# Side-chain swaps in a minibinder against PaaI

The target is bacterial hydroxyphenylacetyl-CoA thioesterase PaaI: MYEHDPASCGAGMVLESAGIGRARLSMQVRADMMNGHGTCHGGFVFMLADSAFQFACNSRNELTVAAADAIEFVRPGHTGDVLTAEAVERSLAGRSGVYDIAVTNQAGDIVALFRGKSRRIRGTVVPEAPETPEAESSR

The starting binder has 65 residues: SDLEHIIKMLRALLRSGEGKDPAMRRRAEELLRRGERAAKSDDEEEKRRVMQEIMHVLMEFFQSQ

Backbone model:
Amino acid sequence: MYEHDPASCGAGMVLESAGIGRARLSMQVRADMMNGHGTCHGGFVFMLADSAFQFACNSRNELTVAAADAIEFVRPGHTGDVLTAEAVERSLAGRSGVYDIAVTNQAGDIVALFRGKSRRIRGTVVPEAPETPEAESSR
Amino acid sequence: SDLEHIIKMLRALLRSGEGKDPAMRRRAEELLRRGERAAKSDDEEEKRRVMQEIMHVLMEFFQSQ
């Protein structure tokens, strides 16, 4: 098993912190992430933010998927930047959650703002001890 | 700890019986054992490495949904 080869695992994201309703991930912007204008391709910025969102919204060990994602690109990323996405749960009501993710560079500048809306679904990440009891409320 | 939290997530994934790729599930099982050993050790570099590996497996699972 080649678990020590992070270059083959995509963007080289690092999980800095994780907990219930929260996550912080970072990514160093590499030259191969550039578009033709020398700025970090927005797809990598989106992936970093979405990854933080996924960890935050799945933090309670019940399968949860994105119902909607929205991103605002505020400032470009550049080769050598360390981008950090920090996800914070804003709301959890029934099966629906709202998460805010800020992506900042090493100087603390906002690179992107991301809002994820999540929806908990049953029986695909954590089996309920029986596979069927929907009678329990969403906890 | 952060490692303990992400180990719990990985364990829950494996217990779910879900997952489309047997090879991904096999990697996850190996990483779970490695993560549990690392969590009980004082090897901070191994803790960081295994936490990153677990993160990647979880992301692959989420993206395959």

The site includes a target helix bearing Ser51, Gln54, Phe55 and Asn58, a strand around Leu15, and nearby loops. The binder meets it with helices 1 and 3. All structures and outcomes here are computed, and none has been confirmed by experiment. Each round is compared with the parent, the best design so far.

## Round 1: M9G

Does M9G affect predicted binding?

Prediction: It seems to; binding weakens sharply. Met9, in binder helix 1, packs against the target's Phe55, Asn58 and Ser59. Glycine loses all three and only grazes the target's Asn61, probably leaving a gap and loosening the helix.

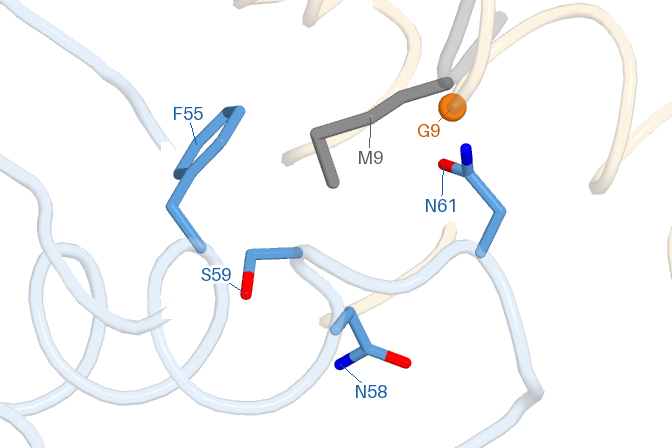
M9G beside target Phe55, Asn58, Ser59 and Asn61, with the old side chain gray, the new orange and the target blue. Throughout, dashed lines are the polar contacts of just the one model drawn; only those that persist from model to model count as bonds in the text.

## Round 2: M9F

Which way does predicted affinity move with M9F?

Prediction: Steeply downward. Of methionine's three target partners, phenylalanine keeps only Asn58. Both side chains are hydrophobic, but a rigid ring may not follow the surface as a flexible chain does.

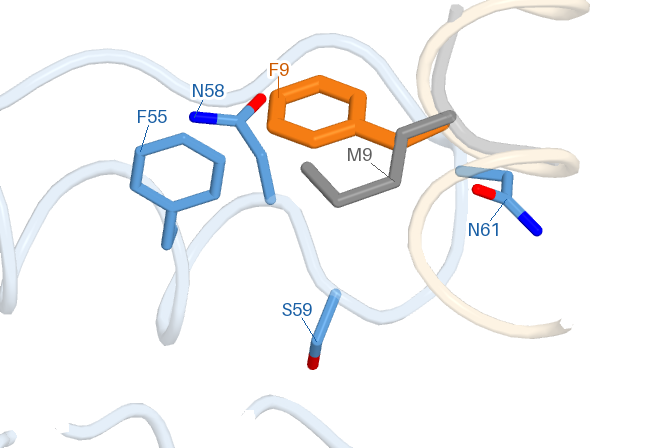
M9F beside target Phe55, Asn58, Ser59 and Asn61.

## Round 3: M51R

Is the M51R variant predicted to bind more strongly than the parent?

Prediction: No, about equally. In binder helix 3, both residues rest on the target's Leu15. Arginine's hydrocarbon stem can plausibly stand in for methionine.

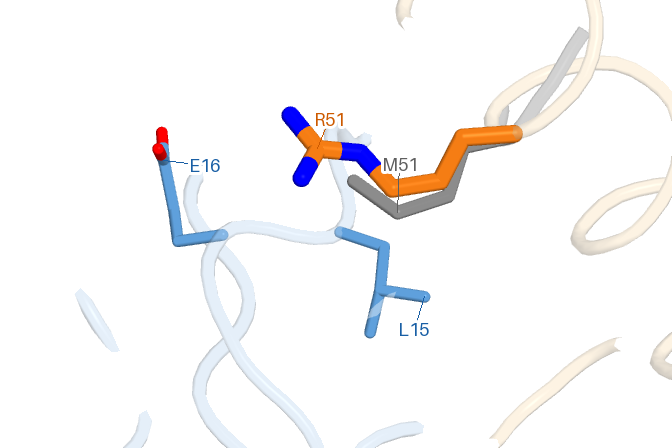
M51R beside target Leu15 and Glu16.

## Round 4: I6Q

We need predicted binding at least as good as the parent's. Does I6Q clear that bar?

Prediction: No, it falls far short. Glutamine in helix 1 still touches the target's Leu15, as isoleucine does, but the binder's Met51 loses that contact. A polar amide probably suits this greasy spot poorly.

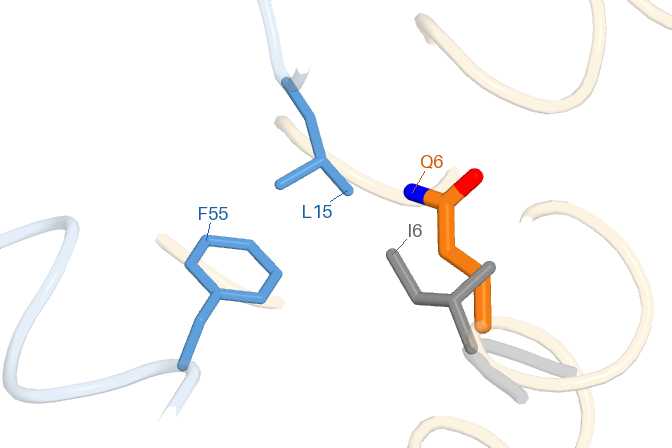
I6Q beside target Leu15 and Phe55.

## Round 5: H5R

Tell me whether H5R changes modelled binding.

Prediction: It appears to weaken it. His5, in helix 1, lies against the target's Ala18, Gly19, Ile20 and Ser59. Arginine adds a hydrogen bond to the Ala18 backbone but gives up Ser59, and the binder's Met51 leaves target Leu15. The new bond apparently cannot make up for the altered fit.

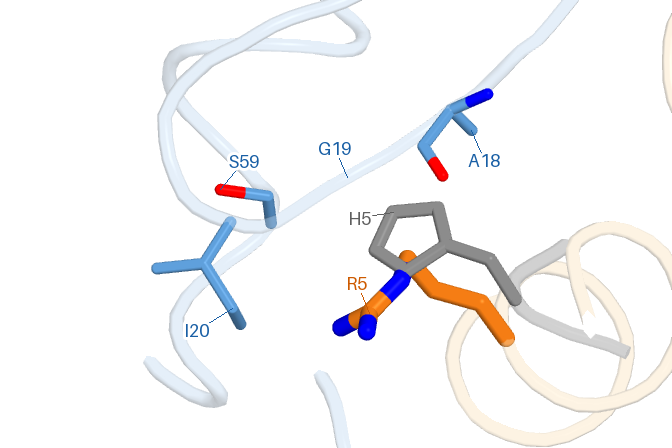
H5R beside target Ala18, Gly19, Ile20 and Ser59.

## Round 6: F61L

Where does F61L take the expected affinity?

Prediction: Essentially nowhere. Neither residue, late in helix 3, holds a steady target contact. The binder's Met51 again leaves target Leu15, which suggests that contact is dispensable.

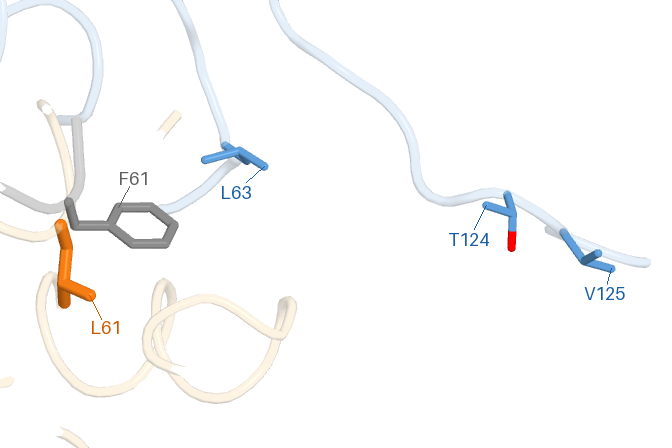
F61L beside target Leu63, Thr124 and Val125.

## Round 7: H5G

Does H5G make a stronger binder in the model?

Prediction: No, a weaker one. Glycine holds none of histidine's contacts, the binder shifts on the target, and its Met51 loses target Leu15. The histidine ring may help seat helix 1.

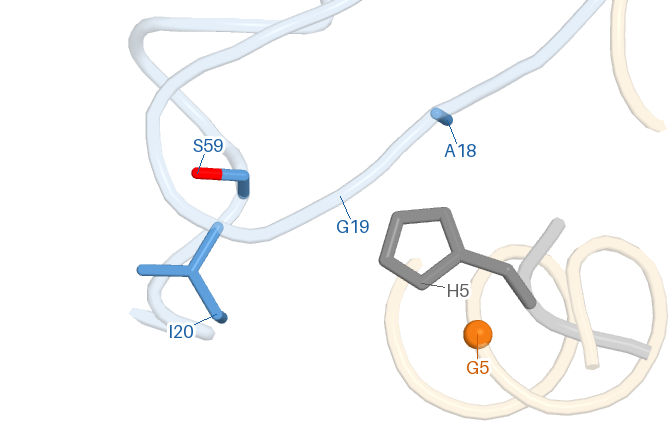
H5G beside target Ala18, Gly19, Ile20 and Ser59.

## Round 8: F62W

Does F62W at least match the parent's predicted binding?

Prediction: Yes, and surpasses it. Phe62, near the end of helix 3, packs against the target's Gln54 and Asn58. Tryptophan keeps both and reaches Phe55 too, its larger ring likely covering more of the target helix. This variant becomes the parent.

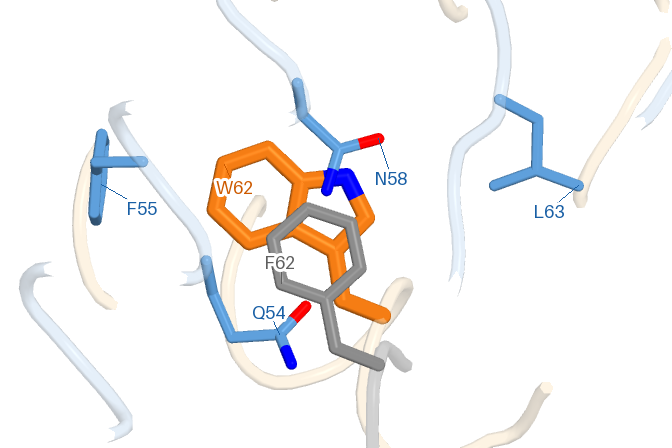
F62W beside target Gln54, Phe55, Asn58 and Leu63.

## Round 9: M9Y

Does M9Y alter computed binding?

Prediction: It seems to; binding is much weaker. Tyrosine keeps the target's Phe55 and Asn58, adds Ser59, and hydrogen-bonds to the Phe55 backbone. But the binder's Asp2 loses its bond to target Ala18, and His5 loses target Ser59. The ring may fit only by displacing its neighbors.

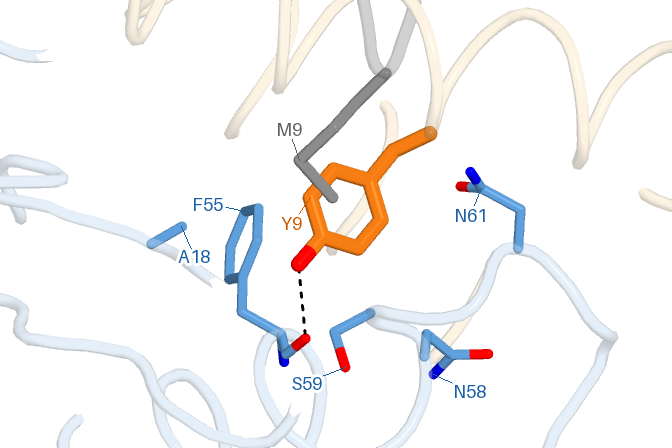
M9Y beside target Ala18, Phe55, Asn58, Ser59 and Asn61.

## Round 10: H5W

In which direction does H5W send predicted affinity?

Prediction: Far downward. Tryptophan touches the same target residues as histidine in this parent: Ala18, Gly19 and Ser59. The contacts do not explain the drop.

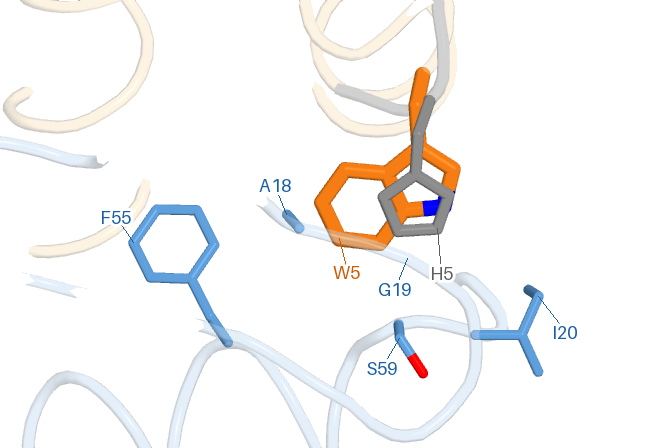
H5W beside target Ala18, Gly19, Ile20, Phe55 and Ser59.

## Round 11: Q65F

Is Q65F expected to outbind the parent?

Prediction: No, the two are comparable. The binder's terminal glutamine just brushes the target's Leu63, while phenylalanine packs against it. Extra contact at a presumably mobile chain end may count for little.

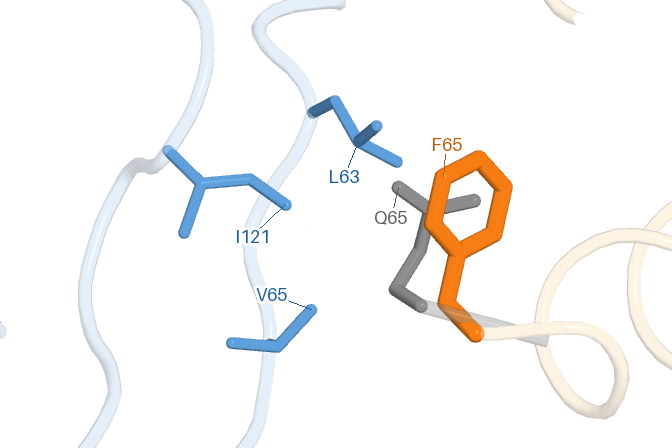
Q65F beside target Leu63, Val65 and Ile121.

## Round 12: E45A/M59L

The bar is the parent's predicted affinity. Does E45A/M59L reach it?

Prediction: Yes, and exceeds it. Both swaps lie in helix 3. Position 45 has no steady target contact before or after, and Leu59 keeps methionine's packing on the target's Ser51 and Phe55. The binder's His56 gains a hydrogen bond to target Ser8. Leucine may fit more snugly, or alanine may steady the helix, but neither can be credited alone. Both carry forward.

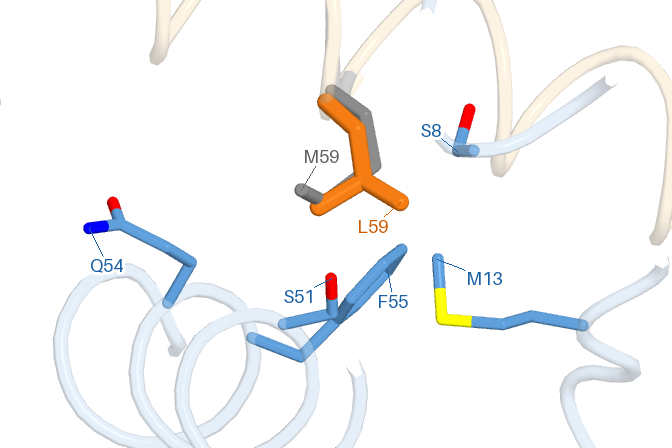
M59L beside target Ser8, Met13, Ser51, Gln54 and Phe55.

## Round 13: M55Y

Tell me whether M55Y affects predicted binding.

Prediction: It seems to weaken it greatly. Met55, in helix 3, nestles among the target's Met13, Leu15, Leu25 and Phe55. Tyrosine loses Leu15, as does the binder's Gln52, and the bond from His56 to target Ser8 disappears, although Ile6 gains target Phe55. This hydrophobic cluster probably accommodates a stiff, polar-tipped ring badly.

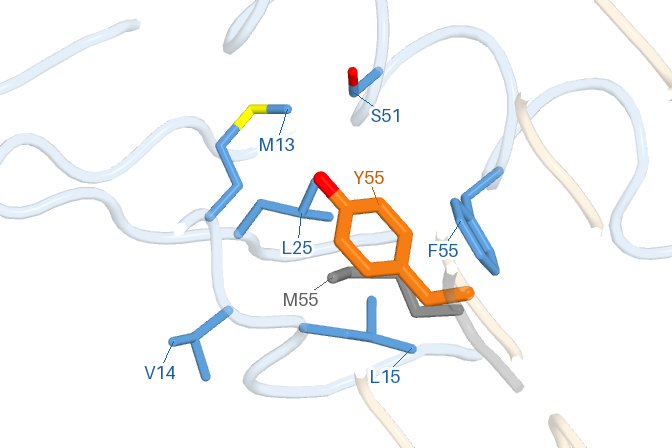
M55Y beside target Met13, Val14, Leu15, Leu25, Ser51 and Phe55.

## Round 14: G19I

Which way does modelled affinity go with G19I?

Prediction: Upward. Position 19 sits in a binder loop, with no steady target contact as either residue. Elsewhere, the binder's Met55 gains target Val14. Isoleucine might stiffen the loop, though the contacts do not establish a cause. This variant becomes the parent.

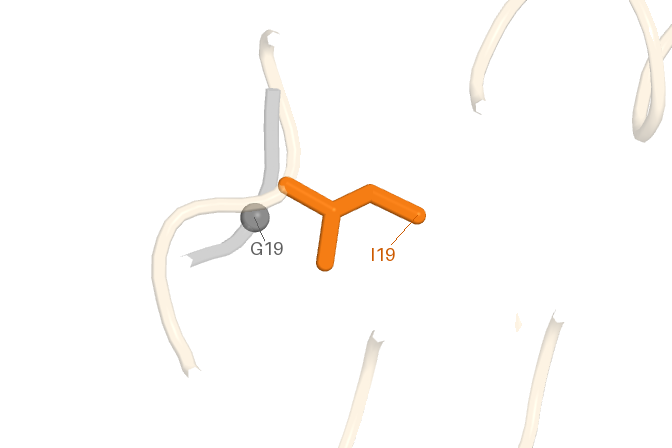
G19I, with no target residue near enough to draw.

## Round 15: I6F/L59T

Is I6F/L59T a stronger predicted binder than the parent?

Prediction: No, much weaker. Phe6 keeps the target's Leu15 and adds Ala18 and Phe55, while the smaller, polar Thr59 keeps Ser8 but loses Ser51 and Phe55. The binder's Asp2 also loses its hydrogen bonds to target Ser17 and Ala18. Crowding at 6, lost packing at 59, or both could be responsible.

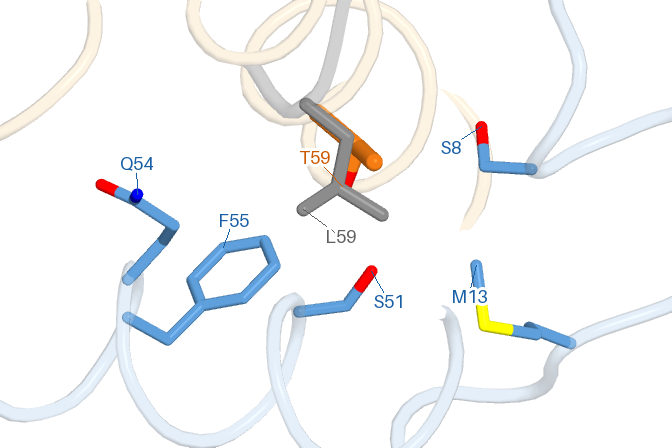
L59T beside target Ser8, Met13, Ser51, Gln54 and Phe55.

## Round 16: H5L

Can H5L equal or beat the parent's computed binding?

Prediction: No, it falls well short. Leucine keeps the target's Ala18 and Gly19 but loses Ile20 and Ser59, and the binder's Asp2 loses its bond to target Ser17. With four replacements faring worse, histidine's particular size and polarity seem to matter.

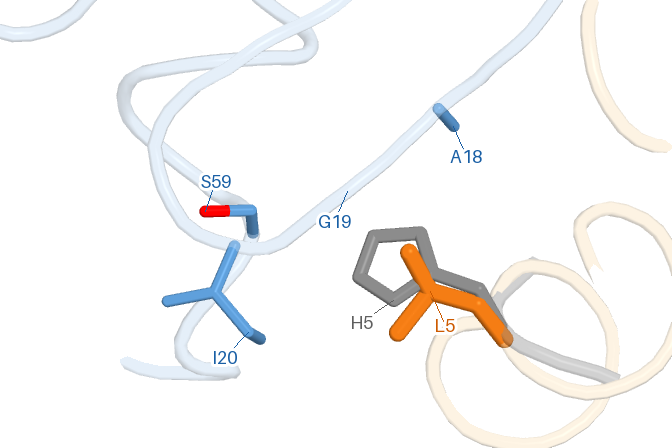
H5L beside target Ala18, Gly19, Ile20 and Ser59.

## Round 17: F61G

Does F61G have an effect on expected binding?

Prediction: Apparently so; binding weakens. In this parent Phe61 packs on the target's Leu63. Glycine gives that up, though the binder's Gln65 picks it up, and the binder's Asp2, Met9 and Met55 each lose a contact. Since leucine was tolerated earlier, glycine's poor support for a helix may be the cause.

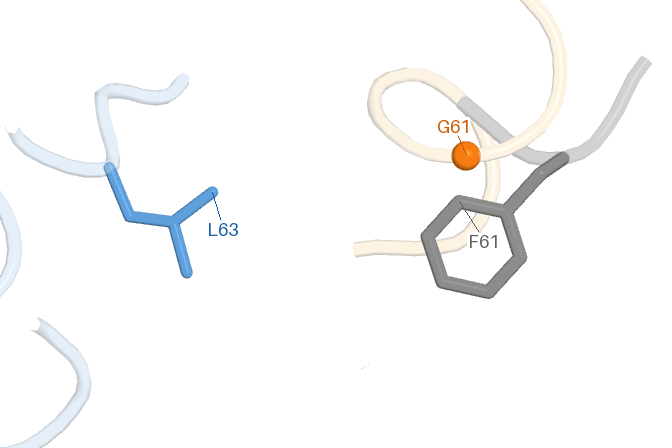
F61G beside target Leu63.

## Round 18: M9F

How does predicted affinity move with M9F in the current parent?

Prediction: Sharply downward. This time phenylalanine keeps the target's Phe55 and Ser59 but loses Asn58, and the binder's Asp2 loses its bond to target Ser17. Again, a ring seems unable to reproduce methionine's fit.

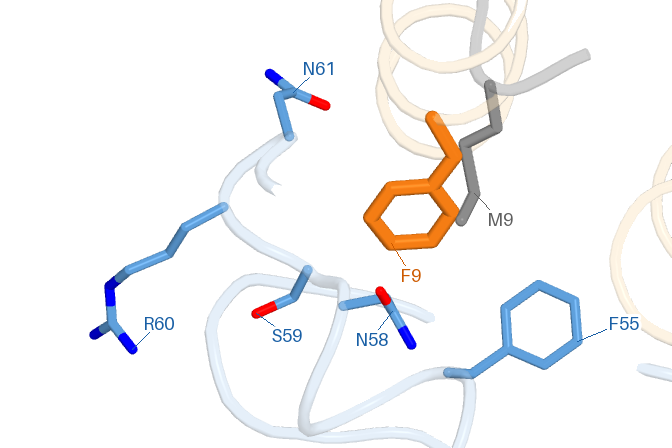
M9F beside target Phe55, Asn58, Ser59, Arg60 and Asn61.

## Round 19: R49V

Is R49V predicted to bind more tightly than the parent?

Prediction: No, about the same. Neither residue at this helix 3 position touches the target steadily, which probably explains why losing the charge matters little.

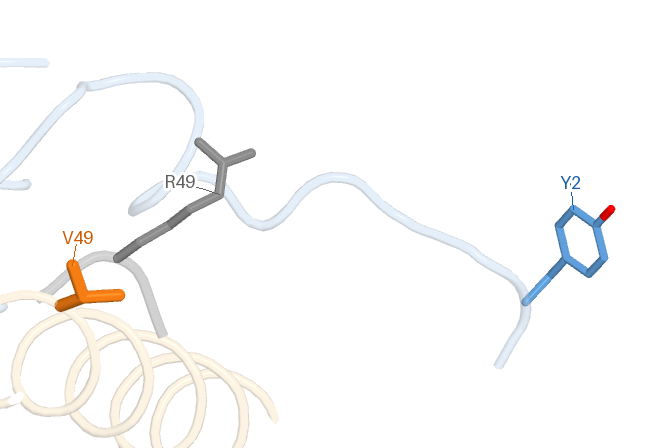
R49V beside target Tyr2.

## What the target asks of a binder

The best design carries E45A/M59L/F62W/G19I, and its predicted binding is far better than the starting binder's: SDLEHIIKMLRALLRSGEIKDPAMRRRAEELLRRGERAAKSDDEAEKRRVMQEIMHVLLEFWQSQ

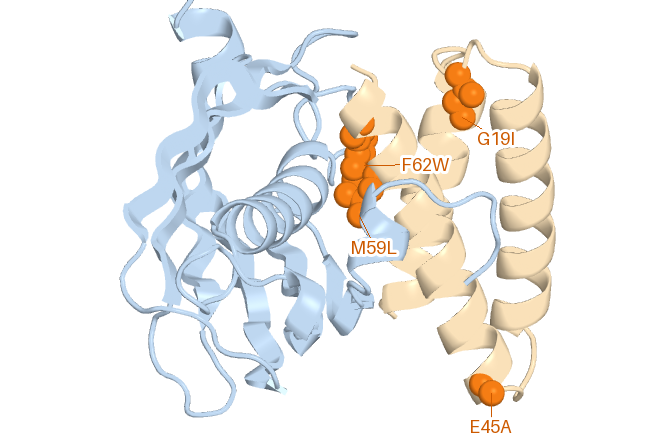
The final complex, with the target pale blue, the binder pale orange and the changed side chains as orange spheres.

The predictions favor close hydrophobic packing around the target's Leu15 and Phe55. On the binder, that means flexible methionines at 9 and 55, isoleucine at 6, and tryptophan at 62 lying across target Gln54, Phe55 and Asn58. Leucine suits 59, though it was tested only alongside Ala45, and isoleucine at 19 appears to help indirectly.

Around that core, the predictions favor keeping the binder's His5 against target Ala18, Gly19, Ile20 and Ser59. The final model also has hydrogen bonds from the binder's Asp2 to target Ser17 and Ala18, and a salt bridge from its Glu18 to target Arg122, though neither binder residue was swapped. Binder positions 49, 51 and 65 tolerate the changes tried.

The predictions argue against glycine at binder positions 5, 9 and 61, aromatic rings at 9, tyrosine at 55, glutamine at 6, and arginine, tryptophan or leucine at 5. An added contact is no guarantee of better predicted binding, especially when neighboring residues lose theirs.